The target was the bacterial hydrogenase nickel incorporation protein HypA: MHDLHEADKILKVVLAKAEENNLKQVDQIEIKLGQIEEHGEIINPDNLAFNIRNLAKGTIAADAEINIVEIGGDIWELVSIEGI

The starting binder was a nanobody (VHH): QVQLVETGGGLVQPGGSLRLSCTASGFKFRISDMNWVRQAPGKGLEWLSGIGFIEGETYYVDSVKGRFTISRDNAKNTLYLQMNSLQPDDTAVYFCARDAIYSSRPFGDFDYWGQGTQVTVSS

Co-folded model of the target and the binder:
Amino acid sequence: MHDLHEADKILKVVLAKAEENNLKQVDQIEIKLGQIEEHGEIINPDNLAFNIRNLAKGTIAADAEINIVEIGGDIWELVSIEGI
Amino acid sequence: QVQLVETGGGLVQPGGSLRLSCTASGFKFRISDMNWVRQAPGKGLEWLSGIGFIEGETYYVDSVKGRFTISRDNAKNTLYLQMNSLQPDDTAVYFCARDAIYSSRPFGDFDYWGQGTQVTVSS
């Protein structure tokens, strides 16, 4: 069983925002990541980025650079996406 | 032009029910997190409930849990609030609002607001 729930939610948000902005390709994704627990462990930025990349295969975000900044609190925020 | 238009307010006796509607236009409602907020006379804004677009998750402030139900109909670009067991403390102007940012849960900053609909609960 994959611990991909937050990565899946983030990708769906990225693709929704790309649709809202009429992007044909997403090149950069910027995320603020708080202390979020998944299956008893705090999600770390490298694992989150890895899971987002795997889920993004075959989408307009497949080649996006993923930048994650850790913050306080227990939420994540999608700060920005950029593309063409 | 972005518009959010609330309807369904009115005068109701304590214990009664009302259903509010909020019709959206000018933005992509289907991919928006949406909220209900109220303002009682002489008081600040109080967030009541939110509904996400990804999984349709619903969220409520404790004071309305079990009495109010948020829902959405994406085909009609309409947000709803079913309000049951209304009490005089629920008297307020009720607004629908769109979240300005995407995050792990709704009820962040709101960028678009309706004009509000008055709900009056009078014994």
């Amino acid at each position: 069983m994959h611990d991909l729930h937050e990565a899946d939610k983030i990708l769906k948000v990225v693709l929704a925002k790309a649709e809202e902005n009429n992007l044909k390709q997403v090149d950069q994704i910027e995320i603020k990541l708080g202390q979020i627990e998944e299956h008893g462990e705090i999600i770390n930025p490298d694992n989150l980025a890895f899971n987002i990349r795997n889920l993004a295969k075959g989408t307009i975000a497949a080649d996006a650079e993923i930048n994650i900044v850790e913050i306080g609190g227990d939420i994540w925020e999608l700060v920005s996406i950029e593309g063409i | 032009q972005v518009q959010l238009v609330e309807t369904g307010g009115g005068l109701v006796q304590p214990g009664g029910s009302l259903r509010l509607s909020c019709t959206a236009s000018g933005f992509k409602f289907r991919i928006s997190d949406m909220n209900w907020v109220r303002q009682a006379p002489g008081k600040g804004l109080e967030w009541l409930s939110g509904i996400g677009f990804i999984e349709g998750e619903t969220y409520y402030v404790d004071s309305v849990k079990g009495r109010f139900t948020i829902s959405r109909d994406n085909a009609k670009n309409t947000l709803y609030l079913q309000m049951n067991s209304l009490q005089p403390d629920d008297t307020a102007v009720y607004f629908c609002a769109r979240d300005a940012i995407y995050s792990s849960r709704p009820f962040g900053d709101f960028d678009y607001w309706g004009q509000g609909t008055q709900v009056t609960v009078s014994s």

The site on HypA combined a helical face, running from H5 to E20, with a strand formed by W76, E77 and L78. The nanobody's CDR1 and CDR2 loops met the helix, placing hydrophobic side chains around target V13 and A16 and charged ones against K9 and E19. CDR3 reached both surfaces, pairing its backbone with the strand. Residues are numbered sequentially along each chain, without an antibody numbering scheme.

All structures and binding changes here were computed from predicted interfaces, and none was measured. Each design was built on the running best, initially the starting nanobody, and compared with it.

The first design, R30N+R105A, had a negative predicted effect. Binder R30 in CDR1 had formed a salt bridge with target E19, while R105 in CDR3 had paired with target D74 and rested against I75. The variant could not be placed reliably, but removing two positive charges that faced acidic residues is a plausible cause.

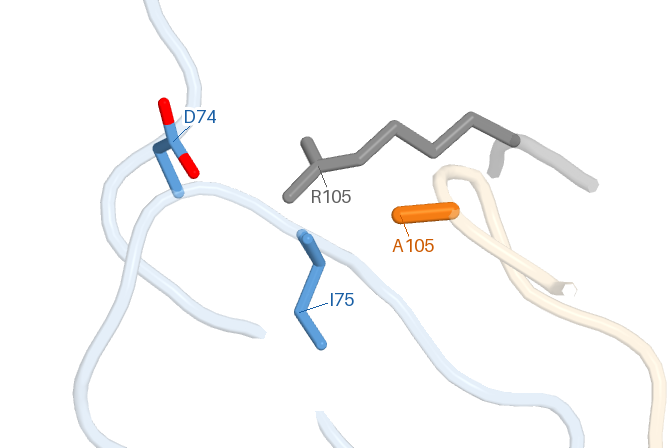
R105A beside target D74 and I75, with the old side chain in gray, the new one in orange and target residues in blue. These views use one predicted model apiece and draw its polar contacts as dashes; the description keeps to bonds found in a majority of the models.

For I31L+Y102W, the predicted effect was neutral. In CDR1, leucine kept the contact with target A16 and touched E19 in place of E20. In CDR3, tryptophan lost the tyrosine's hydrogen bond to target E20 but spread over V13, A16, K17 and E20, keeping the backbone bond to L78. Broader packing may have offset the lost bond, and the running best stayed unchanged.

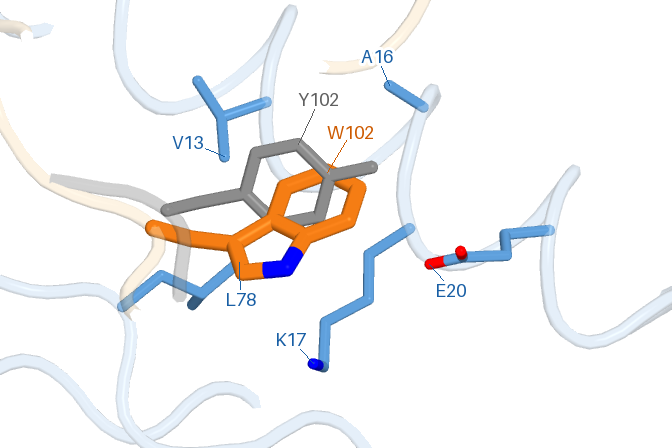
Y102W among target V13, A16, K17, E20 and L78.

With I54V+Y102R, the predicted effect was negative. Binder I54 in CDR2 had lain against target K12 and V13, and Y102 against V13 and K17. No dependable structure emerged. Arginine may be poorly suited to a partly hydrophobic patch next to a lysine, though its effect was not isolated.

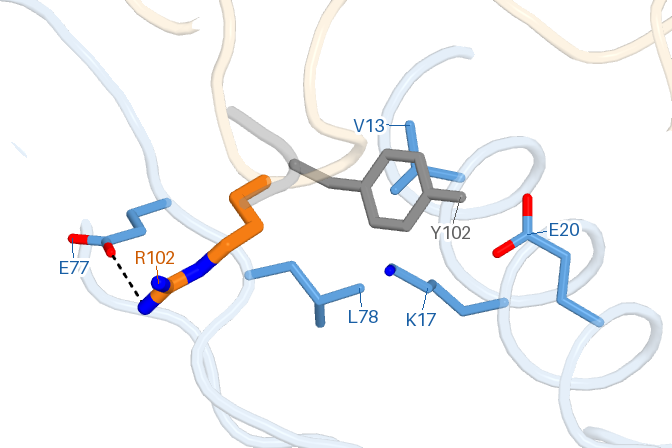
Y102R with target V13, K17, E20, E77 and L78.

F53G+E55P, both in CDR2, gave a negative predicted effect. Binder F53 had covered target A16, whereas E55 had only grazed target H5. The new arrangement was uncertain. Glycine removes the aromatic ring and proline restricts the backbone, so either lost packing or a reshaped loop could have been responsible.

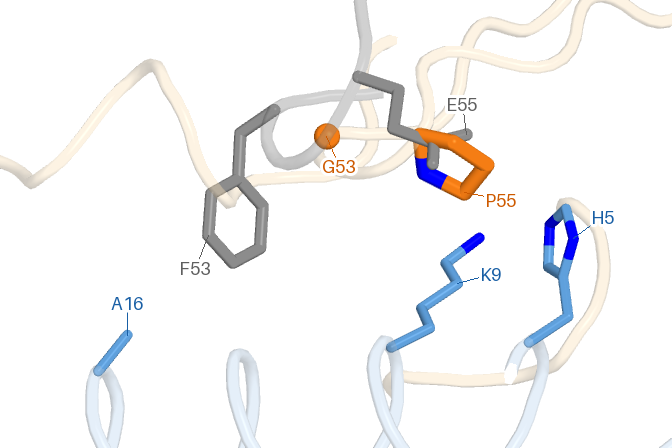
F53G and E55P near target H5, K9 and A16.

The predicted effect of A100D+Y102W was negative. Binder A100 in CDR3 had made no consistent target contact, and the variant's contacts could not be established. Because Y102W had been tolerated alongside I31L, suspicion falls on the aspartate, whose charge may have disturbed the loop or been unwelcome near the target's acidic residues.

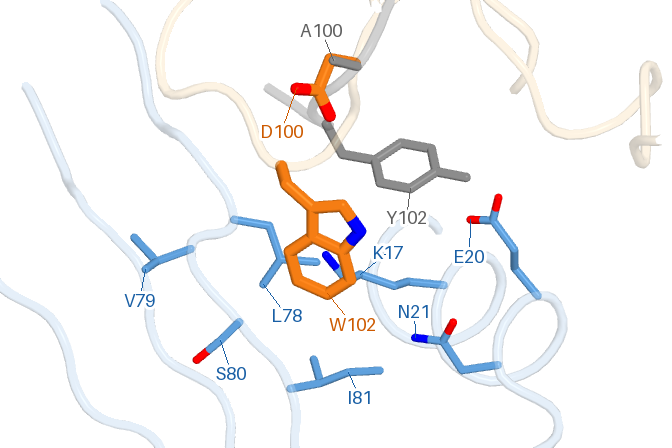
A100D and Y102W laid onto the earlier design's pose, with target residues including K17, E20, N21 and L78.

E57K+S104P came out with a negative predicted effect. Binder E57 in CDR2 had formed a salt bridge with target K9, and S104 in CDR3 had hydrogen-bonded to K9 and the backbone of W76. Although the variant lacked a reliable pose, chemistry suggests two problems: lysine would face a like charge, and proline has neither serine's hydroxyl nor a backbone NH to donate.

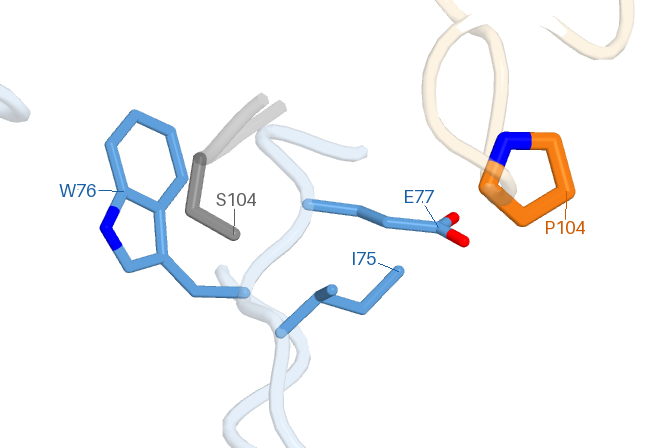
S104P laid onto the earlier design's pose, beside target I75, W76 and E77.

Combining I31Y+Y102W produced a neutral predicted effect. Binder Y31 retained the contacts with target A16 and E20 and added packing and a hydrogen bond with E19. Binder W102 lay across target V13, A16, K17 and L78 but made no hydrogen bond to E20. Extra contacts did not bring better predicted binding, and neither mutation was kept.

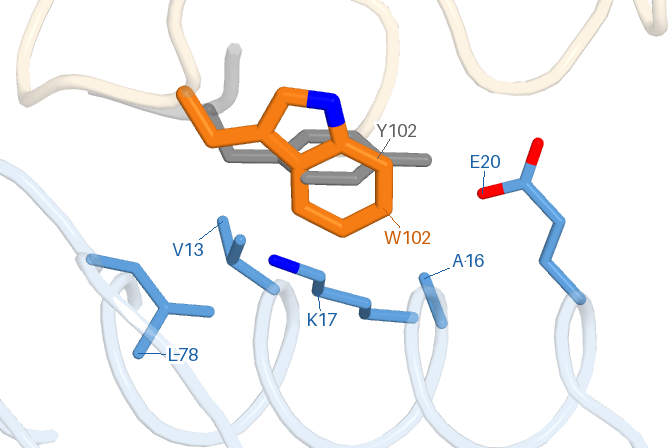
Y102W against target V13, A16, K17, E20 and L78.

For E55G+S103L, the predicted effect was negative. Binder E55 had been at the fringe of the site near target H5, and S103 in CDR3 had sat against target E77. The variant's placement was unresolved. Leucine might have crowded the paired backbones beside a charged residue, or glycine might have loosened CDR2.

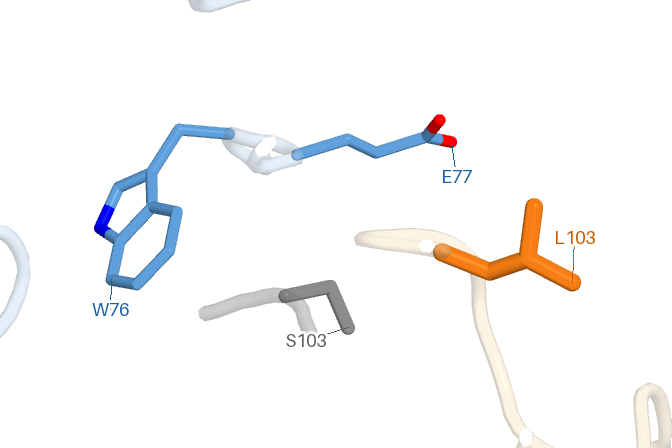
S103L laid onto the earlier design's pose, next to target W76 and E77.

I54V+D99S had a positive predicted effect and became the running best. The smaller valine in CDR2 touched target K9 and K12, where isoleucine had touched K12 and V13. Binder position 99 in CDR3 had no stable target contact before or after, so any benefit from removing its charge was probably indirect. Neither mutation can take sole credit, but keeping valine here makes Y102R the likelier cause of the earlier I54V+Y102R setback.

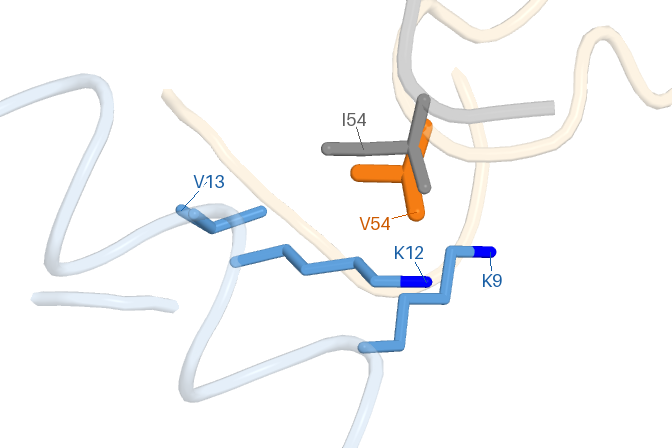
I54V with target K9, K12 and V13.

On this new background, Y102K+S104L had a strongly negative predicted effect. Binder Y102 had rested on target V13 and K17 while bonding to the L78 backbone, and S104 had nestled against target I75 and W76. No trustworthy pose was found. Losing both the aromatic ring and the small serine that bonded to W76 probably undermined CDR3's hold on helix and strand together.

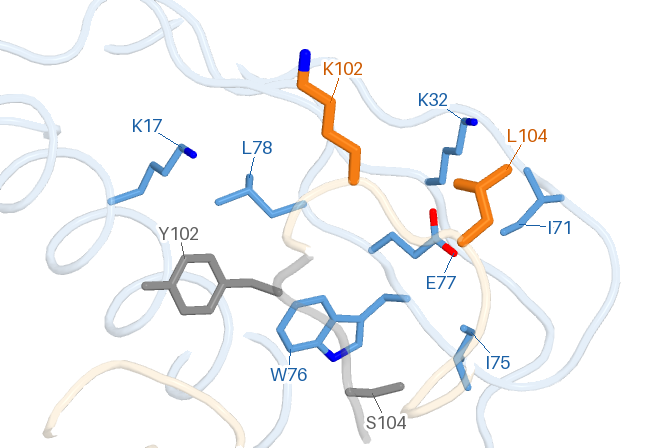
Y102K and S104L laid onto the earlier design's pose, with target residues including K17, I75, W76 and L78.

The predicted effect of Y102F+S103V was strongly negative. The original binder residues had contacted target V13, K17 and L78 from position 102, and E77 from position 103. Each mutation removed a hydroxyl, and valine added a branch beside the target strand. Neither hydroxyl had a clear hydrogen bond to the target in the running best, and the variant's pose was uncertain, so the contacts do not explain so large a drop.

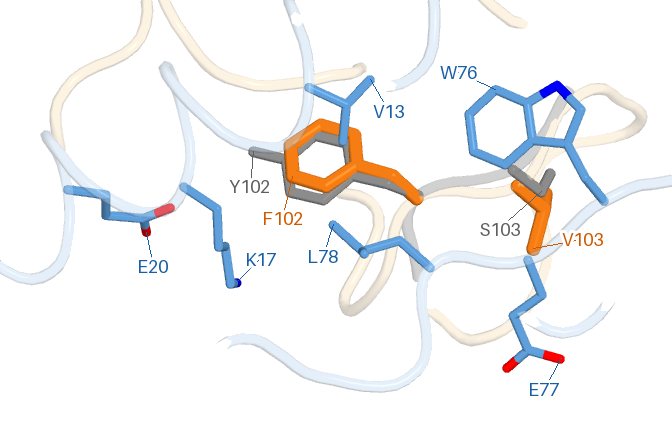
Y102F and S103V with target V13, K17, E20, W76, E77 and L78.

With E57M+S104Y, the predicted effect was strongly negative. Methionine could not replace binder E57's salt bridge with target K9, and tyrosine put a large ring where serine had fitted against the backbone of target W76. Lost charge pairing and crowding are both reasonable explanations, though there was no reliable structure to distinguish them.

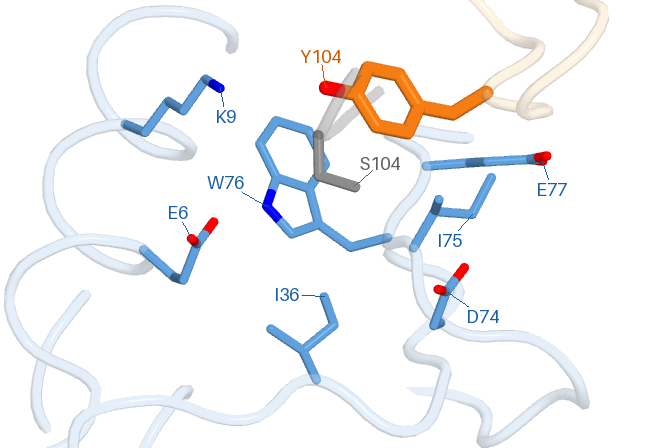
S104Y laid onto the earlier design's pose, among target residues including E6, K9, I75 and W76.

V54P+R98M gave a strongly negative predicted effect. Binder V54 had leaned on target K9 and K12. Binder R98 in CDR3, which began with a salt bridge to target E20, only brushed it in the running best. The new contacts were unresolved, but proline may have distorted CDR2, and the arginine may still have mattered for charge balance or loop shape.

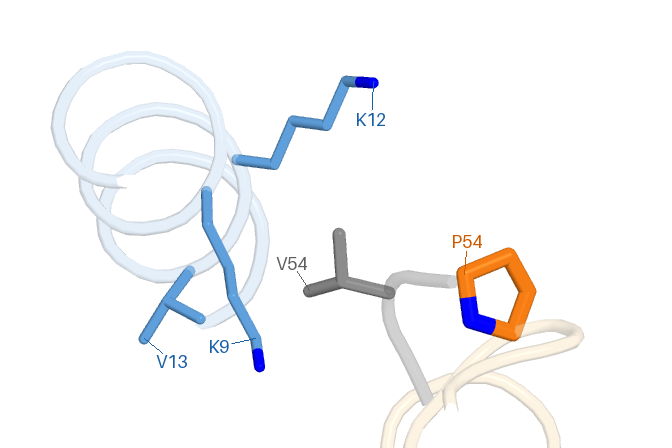
V54P laid onto the earlier design's pose, near target K9, K12 and V13.

For V54Q+S103K, the predicted effect was negative by a wide margin. Glutamine replaced a compact hydrophobic group against target K9 and K12 with a longer, polar one. Lysine at binder position 103 might seem a natural partner for target E77, yet no convincing complex was predicted. A nearby opposite charge may be of little use if the side chain does not fit, although either mutation could have caused the loss.

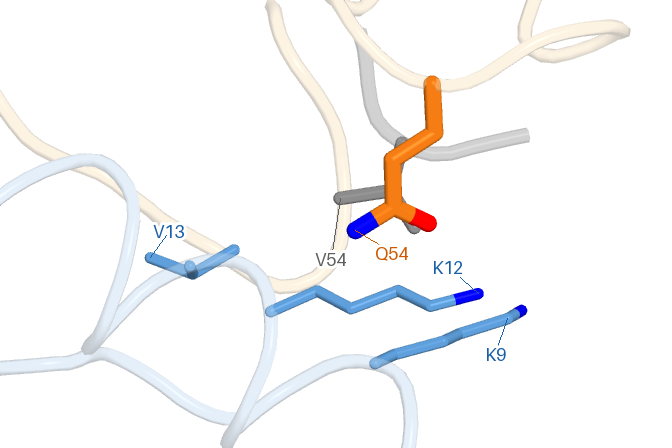
V54Q beside target K9, K12 and V13.

R30L+R98G had a strongly negative predicted effect. It removed binder R30's salt bridge with target E19 and R98's glancing contact with target E20, and left the binding geometry uncertain. As with R30N+R105A, two arginines disappeared together. The result suggests that positive charge facing this acidic end of the helix is useful, though glycine could also have destabilized CDR3.

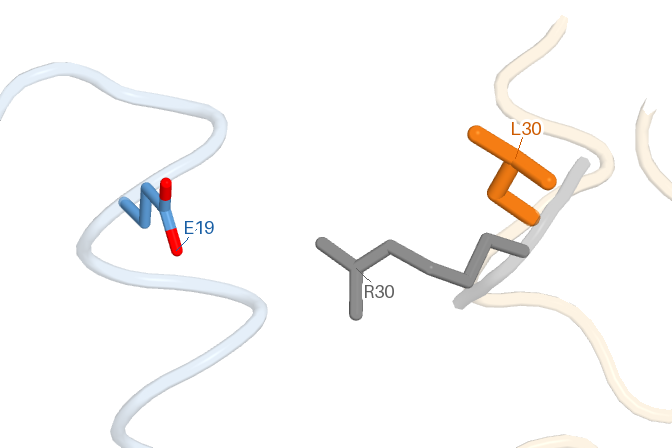
R30L opposite target E19.

The predicted effect of G56N+D109E was positive, and both mutations joined the running best. Neither binder position 56 in CDR2 nor 109 in CDR3 held a persistent target contact before or after, so direct contacts do not explain the gain. Replacing a flexible glycine or lengthening an acidic side chain may have altered how the loops sat.

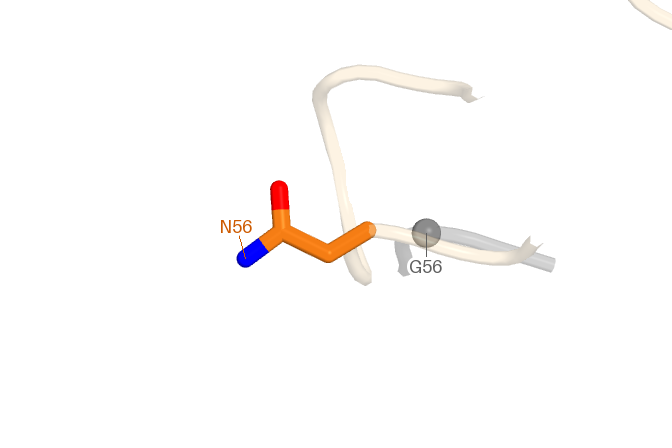
G56N, with no target residue close enough to be drawn.

Y102L+F107E, both in CDR3, produced a negative predicted effect. Leucine kept the contacts with target V13 and K17 and the backbone bond to L78, which it now also leaned against. Binder position 107 stayed out of steady contact, while binder K28 gained a contact with target E20. These changes offer no clear cause, but leucine may have filled the helical patch less well than an aromatic ring.

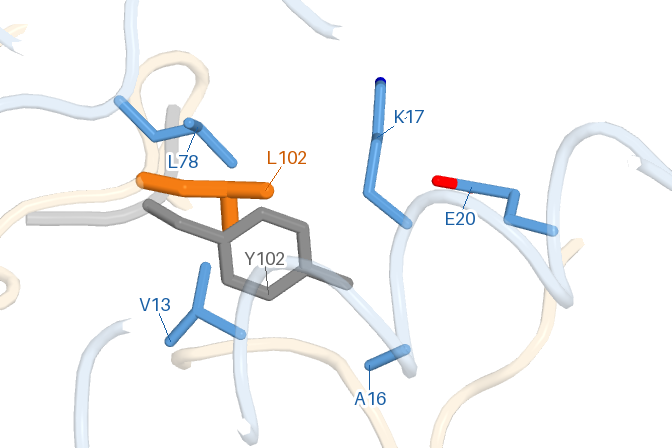
Y102L among target V13, A16, K17, E20 and L78.

With G52L+Y102L, the predicted effect was neutral, leaving the running best in place. Binder L52 in CDR2 made no lasting target contact, and L102 preserved the contacts with target V13, K17 and L78. Elsewhere, binder E55 came against target H5 and S103 gained a hydrogen bond to the target W76 backbone. Binder F53 lost its contact with target V13, and S104 its backbone bond to target K9. These shifts may have cancelled out.

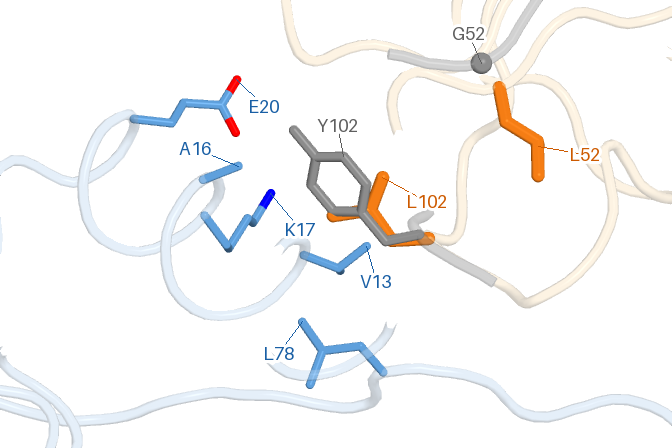
G52L and Y102L with target V13, A16, K17, E20 and L78.

G52L+F107E had a strongly positive predicted effect and became the running best. Neither position engaged the target steadily, before or after. Binder S103 again gained a hydrogen bond to the target W76 backbone, and S104 again lost its backbone bond to target K9. Since that exchange also occurred in the neutral G52L+Y102L design, it cannot alone explain the gain. Both mutations had previously been paired with Y102L, which suggests that losing the tyrosine had masked an indirect benefit, perhaps in loop shape.

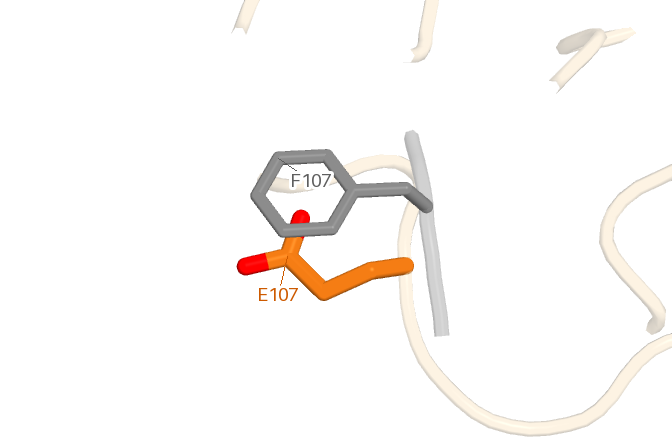
F107E, with no target residue near enough to be shown.

The best design overall carried G52L+I54V+G56N+D99S+F107E+D109E, with a confidently modelled interface and a strongly positive predicted effect relative to the start. Its sequence was: QVQLVETGGGLVQPGGSLRLSCTASGFKFRISDMNWVRQAPGKGLEWLSGILFVENETYYVDSVKGRFTISRDNAKNTLYLQMNSLQPDDTAVYFCARSAIYSSRPEGEFDYWGQGTQVTVSS

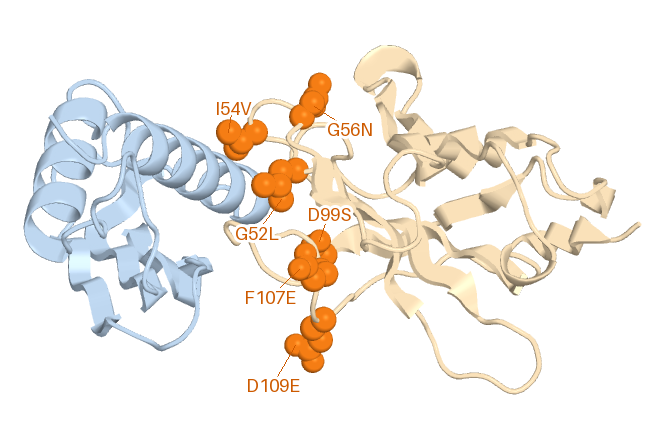
The whole final complex, with the target in pale blue, the binder in pale orange and side chains that differ from the start as orange spheres.

For this target, the predictions favor a CDR3 that spans helix and strand. Binder Y102 covered target V13, A16, K17 and E20, hydrogen-bonded to E20 and paired its backbone with L78. An aromatic residue seems best here: tryptophan was tolerated in some combinations, leucine looked costly, and designs with lysine, arginine or even phenylalanine fell back. Small serines at binder positions 103 and 104 bonded to the target W76 backbone, flanked by binder I101 against target E77 and R105 against target I75.

Along the helix, the predictions favor hydrophobic side chains in the middle and complementary charges at the ends. Binder I31 and F53 covered the area around target A16, and a compact V54 rested on target K9 and K12. Binder R30 paired with target E19, and binder E57 with target K9.

The predictions argue against removing those charges or binder R98, enlarging the two serines, or putting proline into the contact loops, although each warning rests on paired mutations. Every improvement preserved the central contact residues, and all the retained mutations except I54V lay at positions without steady target contact. Once the helix and strand are engaged, the predictions therefore favor adjusting the loop residues that surround the interface.